The target is a bacterial DUF3168 domain-containing protein.

Target sequence: MSTTLAIADAVVASLNAGGFDPPLGAVRRYQPTFELADLAALRVSVVPRSLEMTNATRATGYFDCAIDIGVQKKLDGDAEIDGLVSLVERIADHLRQKRLPTASEAAFVSIANEPVVALEHLDQHRAFTSILTVTYRVRR

Starting minibinder sequence: HNSDAIKQVIVEADGGKADVRIRISYDSDDPEAAEAIEDMLREAVLFMKEIGARGYRLVLEAEKHPETLEQVANMFQRIAAEIYQ

In silico complex, binder last:
Amino acid sequence: MSTTLAIADAVVASLNAGGFDPPLGAVRRYQPTFELADLAALRVSVVPRSLEMTNATRATGYFDCAIDIGVQKKLDGDAEIDGLVSLVERIADHLRQKRLPTASEAAFVSIANEPVVALEHLDQHRAFTSILTVTYRVRR
Amino acid sequence: HNSDAIKQVIVEADGGKADVRIRISYDSDDPEAAEAIEDMLREAVLFMKEIGARGYRLVLEAEKHPETLEQVANMFQRIAAEIYQ
């Protein structure tokens, strides 16, 4: 199993153990795209995005592993949007500047929310989609 | 200090493929450098397989010794064949 996949699985474990109500039900996937029927309930996907290995020698190497977290739900109405944006912020706060219990060698580097709301998905499918990208570093 | 044979390897998911960029400063007569390169290429290909990539686009760049690019490309292809079967 690659370093990035192990980190993705650790992110899944962290999100599912995070005490969210209702539970996030995070699942590792290869693509963030879902069928609209699957979005009737909140879907949290954890998608490996990239691996960057730099100066991979005994003294100076590190791996940066970027993971996308997709938060998606079909909307019953626009009133749900603020609550879902707030949930995304709570997910980011949960991960920010913490190590992953099941991948303790990985250090948090950064997290970004882009898009905060995917307007194409909102306009075309009446679905909320927000993407967090979290990066962890492992010394190798 | 000549211990860093690869400057950077980036593997990004792009649909059903992987975009792979490798930037090297490899000297072909350094066996430690060759071993380090092979280890990093294995990690890159493992990631490609584990994300479900069915193909790849490879860009190789050399800061020095551009004659090593073919050697590294051959190394990558052999590792990919081994891991993908």
């Amino acid at each position: 199993m690659s370093t990035t996949l192990a980190i993705a699985d650790a992110v899944v474990a962290s999100l599912n153990a995070g005490g969210f109500d209702p539970p996030l039900g995070a699942v590792r996937r290869y693509q963030p795209t879902f069928e609209l029927a699957d979005l009737a309930a909140l879907r949290v996907s954890v998608v490996p995005r990239s691996l960057e290995m730099t100066n991979a020698t005994r003294a100076t190497g590190y791996f940066d592993c970027a993971i996308d977290i997709g938060v998606q739900k079909k909307l019953d109405g626009d009133a749900e949007i603020d609550g879902l944006v707030s949930l995304v912020e709570r997910i980011a706060d949960h991960l920010r500047q913490k190590r992953l219990p099941t991948a303790s060698e990985a250090a948090f580097v950064s997290i970004a929310n882009e898009p905060v709301v995917a307007l194409e998905h909102l306009d075309q499918h009446r679905a909320f989609t927000s993407i967090l990208t979290v990066t962890y570093r492992v010394r190798r | 200090h000549n211990s860093d044979a690869i400057k950077q390897v980036i593997v990004e998911a792009d649909g059903g493929k992987a975009d792979v960029r490798i930037r090297i400063s490899y000297d072909s007569d350094d066996p430690e450098a060759a071993e380090a390169i092979e280890d990093m290429l294995r990690e890159a290909v493992l990631f490609m397989k584990e994300i479900g990539a069915r193909g790849y686009r490879l860009v190789l760049e050399a800061e020095k010794h551009p004659e090593t690019l073919e050697q590294v490309a051959n190394m990558f292809q052999r590792i990919a064949a081994e891991i993908y079967q």

All structures and binding outcomes described here are computed predictions rather than measurements.

## Round 1: I6L/Q8H

Both changes lie in the binder's first strand, where Ile6 grazes target Asn55 and Ala56, and Gln8 rests against and hydrogen-bonds to target Glu52. The I6L/Q8H variant will presumably bind on par with the starting design, which remains the current lead. Leu6 still brushes Asn55, while His8 leaves Glu52 for target Thr54, a trade that may roughly balance.

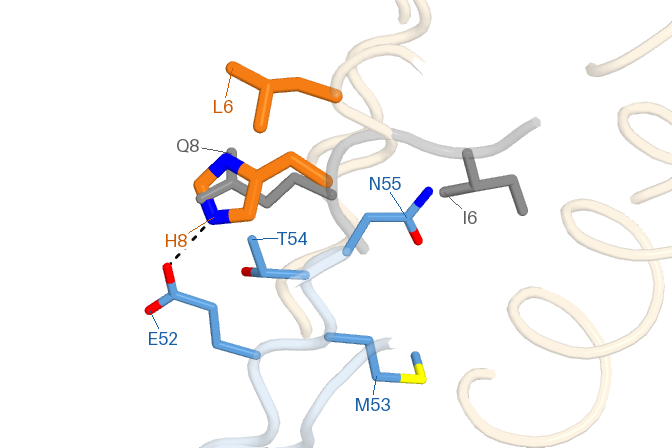
I6L/Q8H beside target Glu52, Met53, Thr54 and Asn55, with old side chains in gray, new ones in orange and target residues in blue. Throughout, dashed lines are the polar contacts of just the one model drawn; some don't hold up in repeat predictions, and the text doesn't count them.

## Round 2: G52V

Binder Gly52 sits in a loop and has no lasting contact with the target. G52V is classed as strongly reducing predicted affinity. No reliable bound arrangement emerges. Contacts do not explain this, although the loop may need a backbone conformation that glycine adopts more easily than valine.

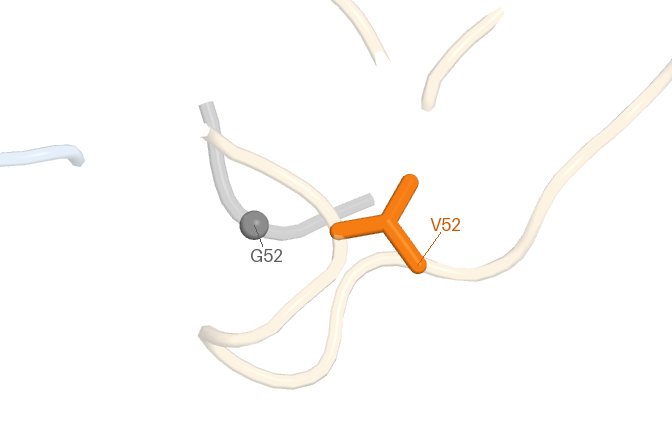
G52V, with no target residue near enough to be drawn.

## Round 3: A44L

Ala44, in the binder's first helix, lies just within reach of target Met53. With A44L in place, the binder is predicted to underperform the current lead by a wide margin. The variant cannot be placed on the target with confidence, possibly because leucine crowds a space suited to a methyl group.

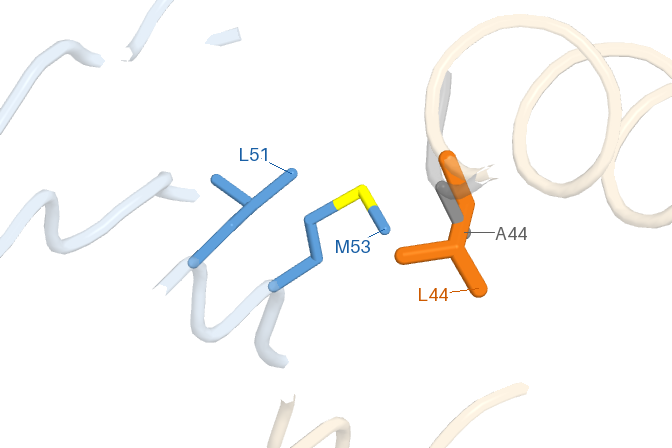
A44L overlaid on the earlier pose, near target Leu51 and Met53.

## Round 4: E50Q

Glu50 of the binder helix lies against target Met1, Ser2 and Leu5, and hydrogen-bonds to both the backbone and side chain of Ser2. E50Q is expected to impair binding severely. The modelled complex becomes uncertain. Since glutamine keeps the size of glutamate but lacks its charge, a carboxylate probably matters here, where the start of a target helix offers a favorable setting for negative charge.

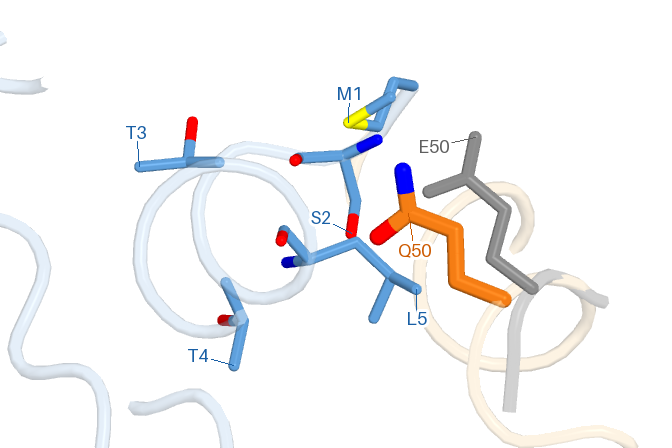
E50Q overlaid on the earlier pose, beside target Met1 through Leu5.

## Round 5: Q8E/F47E

Binder Gln8 hydrogen-bonds to target Glu52, while Phe47, on the binder helix, nestles against target Thr4, Ser50 and Leu51. The Q8E/F47E variant is predicted to show far weaker binding than the current lead. It has no well-defined position on the target. Burying a charge in place of the ring could be costly, as could repulsion between binder Glu8 and target Glu52, but the two effects cannot be separated.

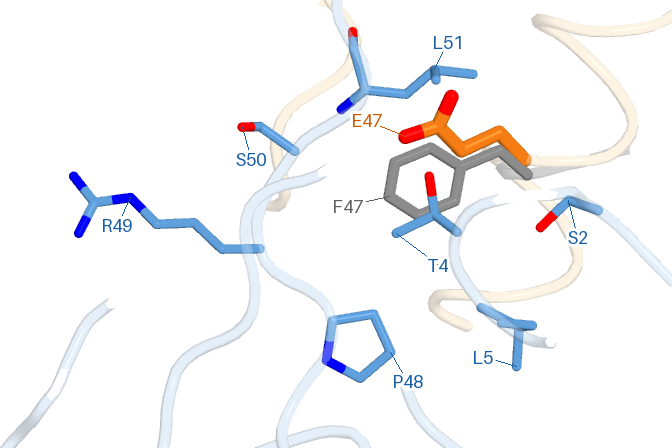
F47E overlaid on the earlier pose, among target residues including Thr4, Ser50 and Leu51.

## Round 6: K7I

Lys7, in the binder's first strand, forms a backbone-to-backbone hydrogen bond with target Asn55. The predictions class K7I as strongly affinity-enhancing, and the variant becomes the current lead. Ile7 keeps the same bond, and binder Gln8 loses its packing against target Glu52, so the contacts do not account for the gain. A β-branched residue may steady the strand for pairing, or removal of the positive charge may help.

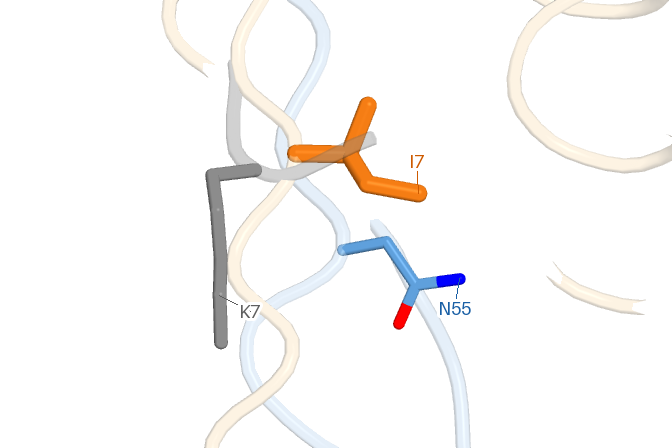
K7I next to target Asn55.

## Round 7: F47N

In the current lead, binder Phe47 is surrounded by target Ser2, Thr4, Leu5, Pro48, Ser50 and Leu51. With F47N in place, the binder falls far behind the lead in computed binding. No trustworthy complex is obtained. Asparagine is probably too small and polar to replace a ring that bridges the target's helix and strand.

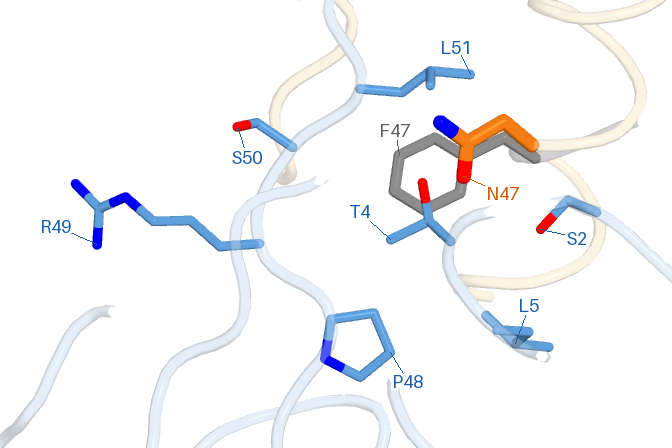
F47N overlaid on the earlier pose, near target Thr4, Leu5, Pro48 and Leu51.

## Round 8: V11L

Val11 of the binder strand pairs through its backbone with target Leu51. V11L is predicted to weaken binding greatly. Leu11 pairs with target Arg49 instead and touches target Pro32, while binder Ile51 meets target Pro48. Binder Ile7 and Val9 lose their backbone bonds to target Asn55 and Met53, and Val9 also loses its packing. This suggests that the strand slips out of register, perhaps because the longer leucine fits the original alignment poorly.

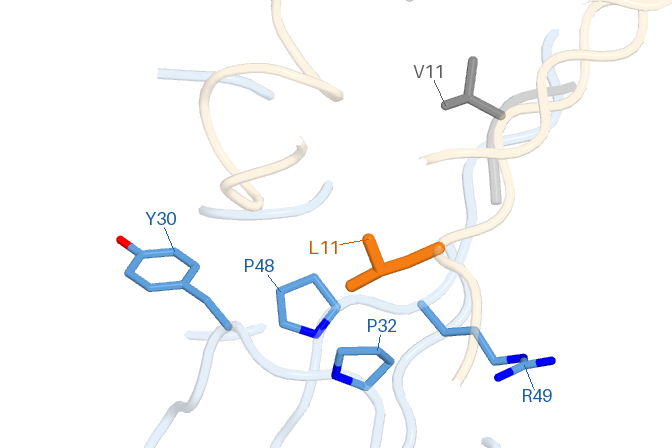
V11L with the old binder overlaid on the new pose, near target Tyr30, Pro32, Pro48 and Arg49.

## Round 9: A44I

Ala44 of the binder helix makes only glancing contact with target Met53. The A44I variant is expected to bind much more weakly than the current lead. As with leucine, its placement on the target is unresolved. That two differently shaped hydrophobic residues behave alike points to bulk as the likely problem.

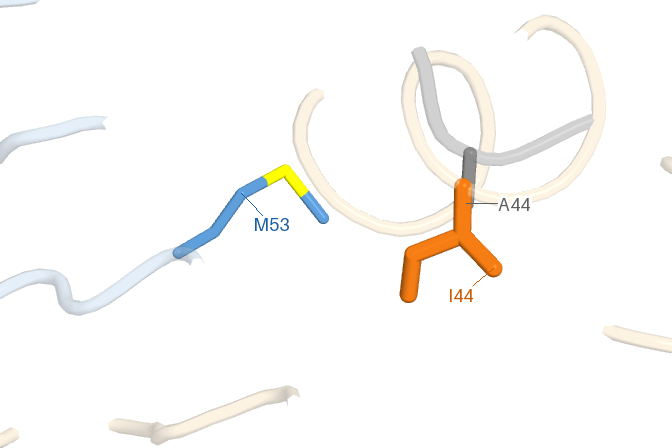
A44I beside target Met53.

## Round 10: L46N

Leu46, on the binder helix, leans against target Ser2. L46N is computed to be affinity-neutral and is not carried forward. Asn46 has no persistent partner on the target, while binder Ile6 gains contact with target Ala56. The leucine contact seems to be peripheral, or else its loss is offset.

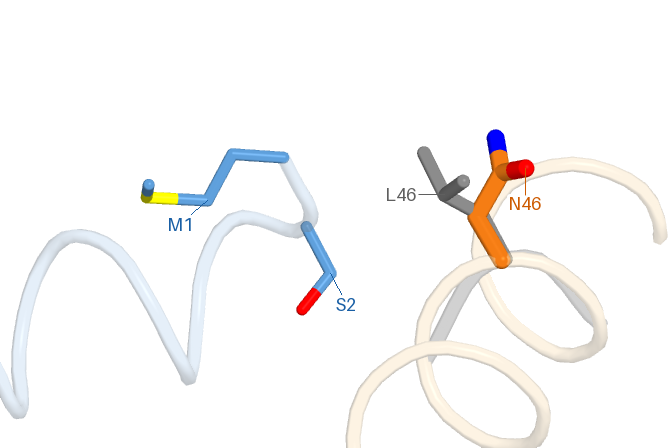
L46N near target Met1 and Ser2.

## Round 11: I6S/A13V

At opposite ends of the binder's first strand, Ile6 brushes target Asn55 and Ala13 pairs with the backbone of target Arg49. With I6S/A13V in place, the binder matches the current lead in predicted binding, and neither change is kept. Ser6 remains in marginal contact, and Val13 preserves the backbone bond while adding packing against Arg49. Side-chain identity may matter little at these positions, though opposing effects could also cancel.

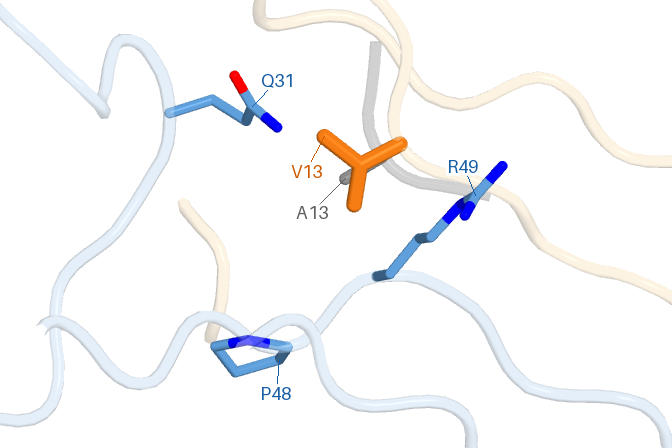
A13V beside target Gln31, Pro48 and Arg49.

## Round 12: F47R

Binder Phe47 occupies the patch that includes target Thr4, Leu5, Pro48 and Leu51. F47R is expected to undermine binding substantially. The variant yields no dependable binding geometry. Arginine is large, so size alone appears insufficient, and its charged, flexible side chain is probably ill suited to this largely nonpolar patch.

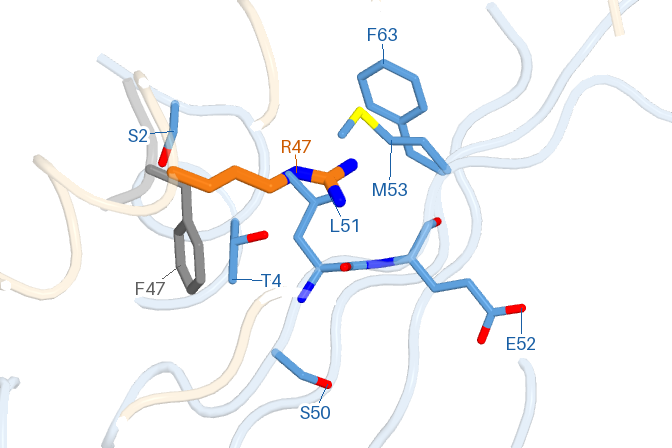
F47R overlaid on the earlier pose, near target Thr4, Leu51, Met53 and Phe63.

## Round 13: I7V

Ile7 of the binder strand shares a backbone hydrogen bond with target Asn55. The I7V variant is predicted to bind about as well as the current lead, which retains isoleucine. Valine maintains the bond. Both residues are uncharged and β-branched, so these shared properties probably count for more than isoleucine's extra carbon.

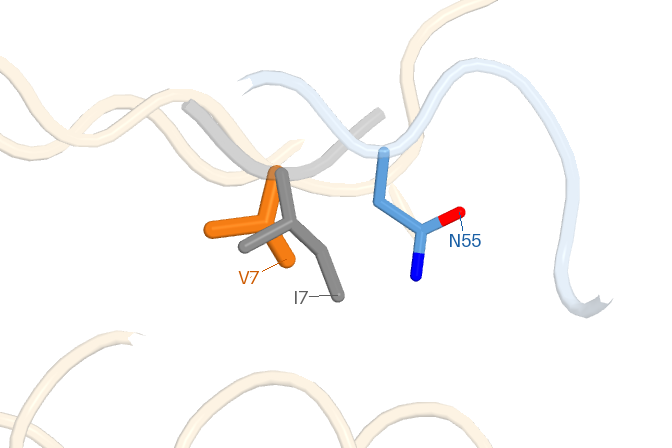
I7V next to target Asn55.

## Round 14: F47H

The ring of binder Phe47 touches both the target's N-terminal segment and its strand around Ser50 and Leu51. F47H is classed as sharply lowering predicted affinity. The binder's position again becomes indeterminate. Histidine is aromatic but smaller and more polar than phenylalanine, which suggests that a flat ring is not enough without sufficient hydrophobic surface.

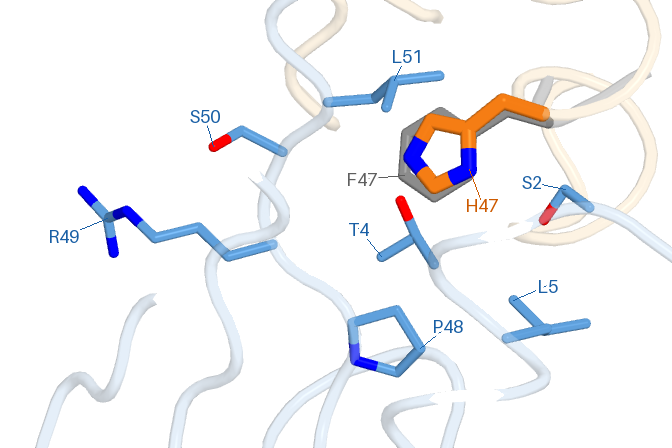
F47H overlaid on the earlier pose, near target Thr4, Leu5, Ser50 and Leu51.

## Round 15: E43L/F47Y

On the binder helix, Glu43 hydrogen-bonds to the backbone and side chain of target Thr3 and lies against target Met53 and Phe63, while Phe47 fills the neighboring patch. With E43L/F47Y in place, the binder is modelled to trail the current lead by a large margin.

Leu43 keeps the Met53 and Phe63 contacts but forfeits the Thr3 bonds. Tyr47 retains only target Thr4 and Leu51, and binder Gln8 regains packing against target Glu52. The missing hydrogen bonds, a poorly accommodated hydroxyl, or both could be responsible.

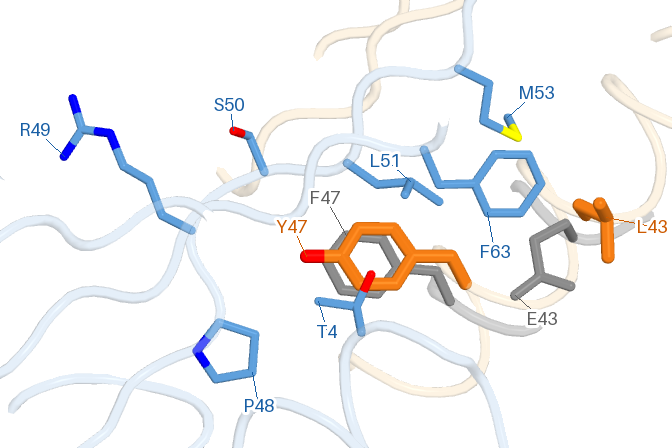
E43L/F47Y among target residues including Thr4, Leu51, Met53 and Phe63.

## Round 16: A36L/E50D

Within the binder helix, Ala36 scarcely reaches target Asn55, whereas Glu50 hydrogen-bonds to target Met1 and Ser2 and touches Leu5. A36L/E50D is predicted to improve binding, and both changes join K7I in the current lead.

Leu36 settles against target Asn55, Ala59 and Thr60. Asp50 keeps the Ser2 bonds and the Leu5 contact, though not the bond to Met1. Elsewhere, binder Ile7 engages Asn55 more fully, binder Gln8 meets target Thr54, and binder Phe47 loses Leu5. Leucine plausibly fills a gap while aspartate preserves the charge that glutamine lacks, but neither change can be credited alone.

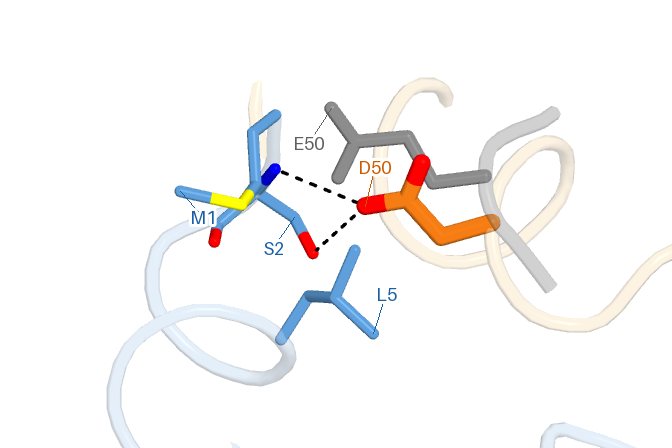
E50D beside target Met1, Ser2 and Leu5.

## Round 17: D39R

Asp39 of the binder helix forms a salt bridge with target Arg140. The D39R variant is expected to show stronger binding than the current lead, and takes its place. Arg39 hydrogen-bonds to the backbones of target Ala59 and Arg140. Binder Glu43 gives up its own salt bridge to Arg140 and gains packing against target Ser2, Thr3 and Leu51, while binder Glu32 loses contact with Ala59. Arginine's reach to backbone carbonyls, together with the resettling of Glu43, may outweigh the lost ion pairs.

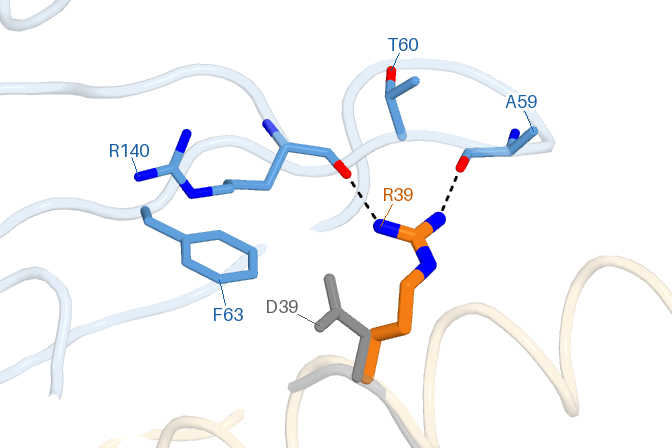
D39R near target Ala59, Thr60, Phe63 and Arg140.

## The final design and the target's preferences

The best design overall carries K7I/A36L/D39R/E50D and is predicted to bind far better than the starting design.

Final sequence: HNSDAIIQVIVEADGGKADVRIRISYDSDDPEAAELIERMLREAVLFMKDIGARGYRLVLEAEKHPETLEQVANMFQRIAAEIYQ

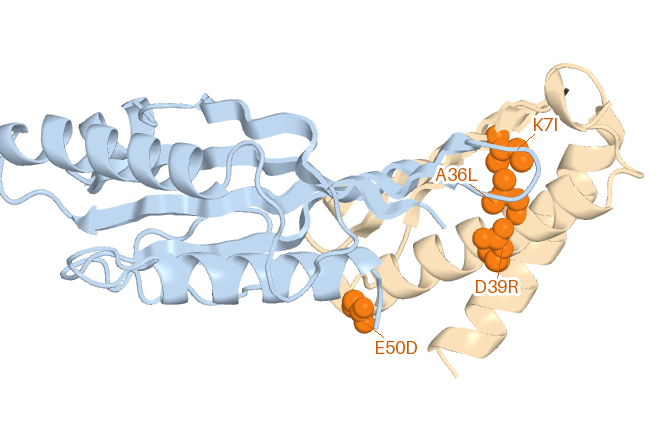
The whole final complex, with the target in pale blue, the binder in pale orange and the side chains that differ from the start as orange spheres.

The predictions favor a binder that pairs a strand with the target's strand and lays a helix alongside. Binder residues 7, 9, 11 and 13 form backbone hydrogen bonds with target Asn55, Met53, Leu51 and Arg49, respectively. Isoleucine or valine is preferred to lysine at position 7, and valine to leucine at position 11, while positions 6, 8 and 13 appear more permissive in the pairs that leave predicted binding unchanged.

On the binder helix, the predictions favor phenylalanine at 47, a small residue at 44 and an acidic side chain at 50, facing target Ser2. Arginine at 39 usefully reaches the target backbone. Leucine at 36 and glutamate at 43 belong to the preferred interface, although each is tested only alongside another change, and position 46 tolerates polar asparagine. The changes to avoid are polar or charged replacements for Phe47, added bulk at Ala44, a neutral amide at 50, leucine at 11 and valine in place of the binder's loop Gly52.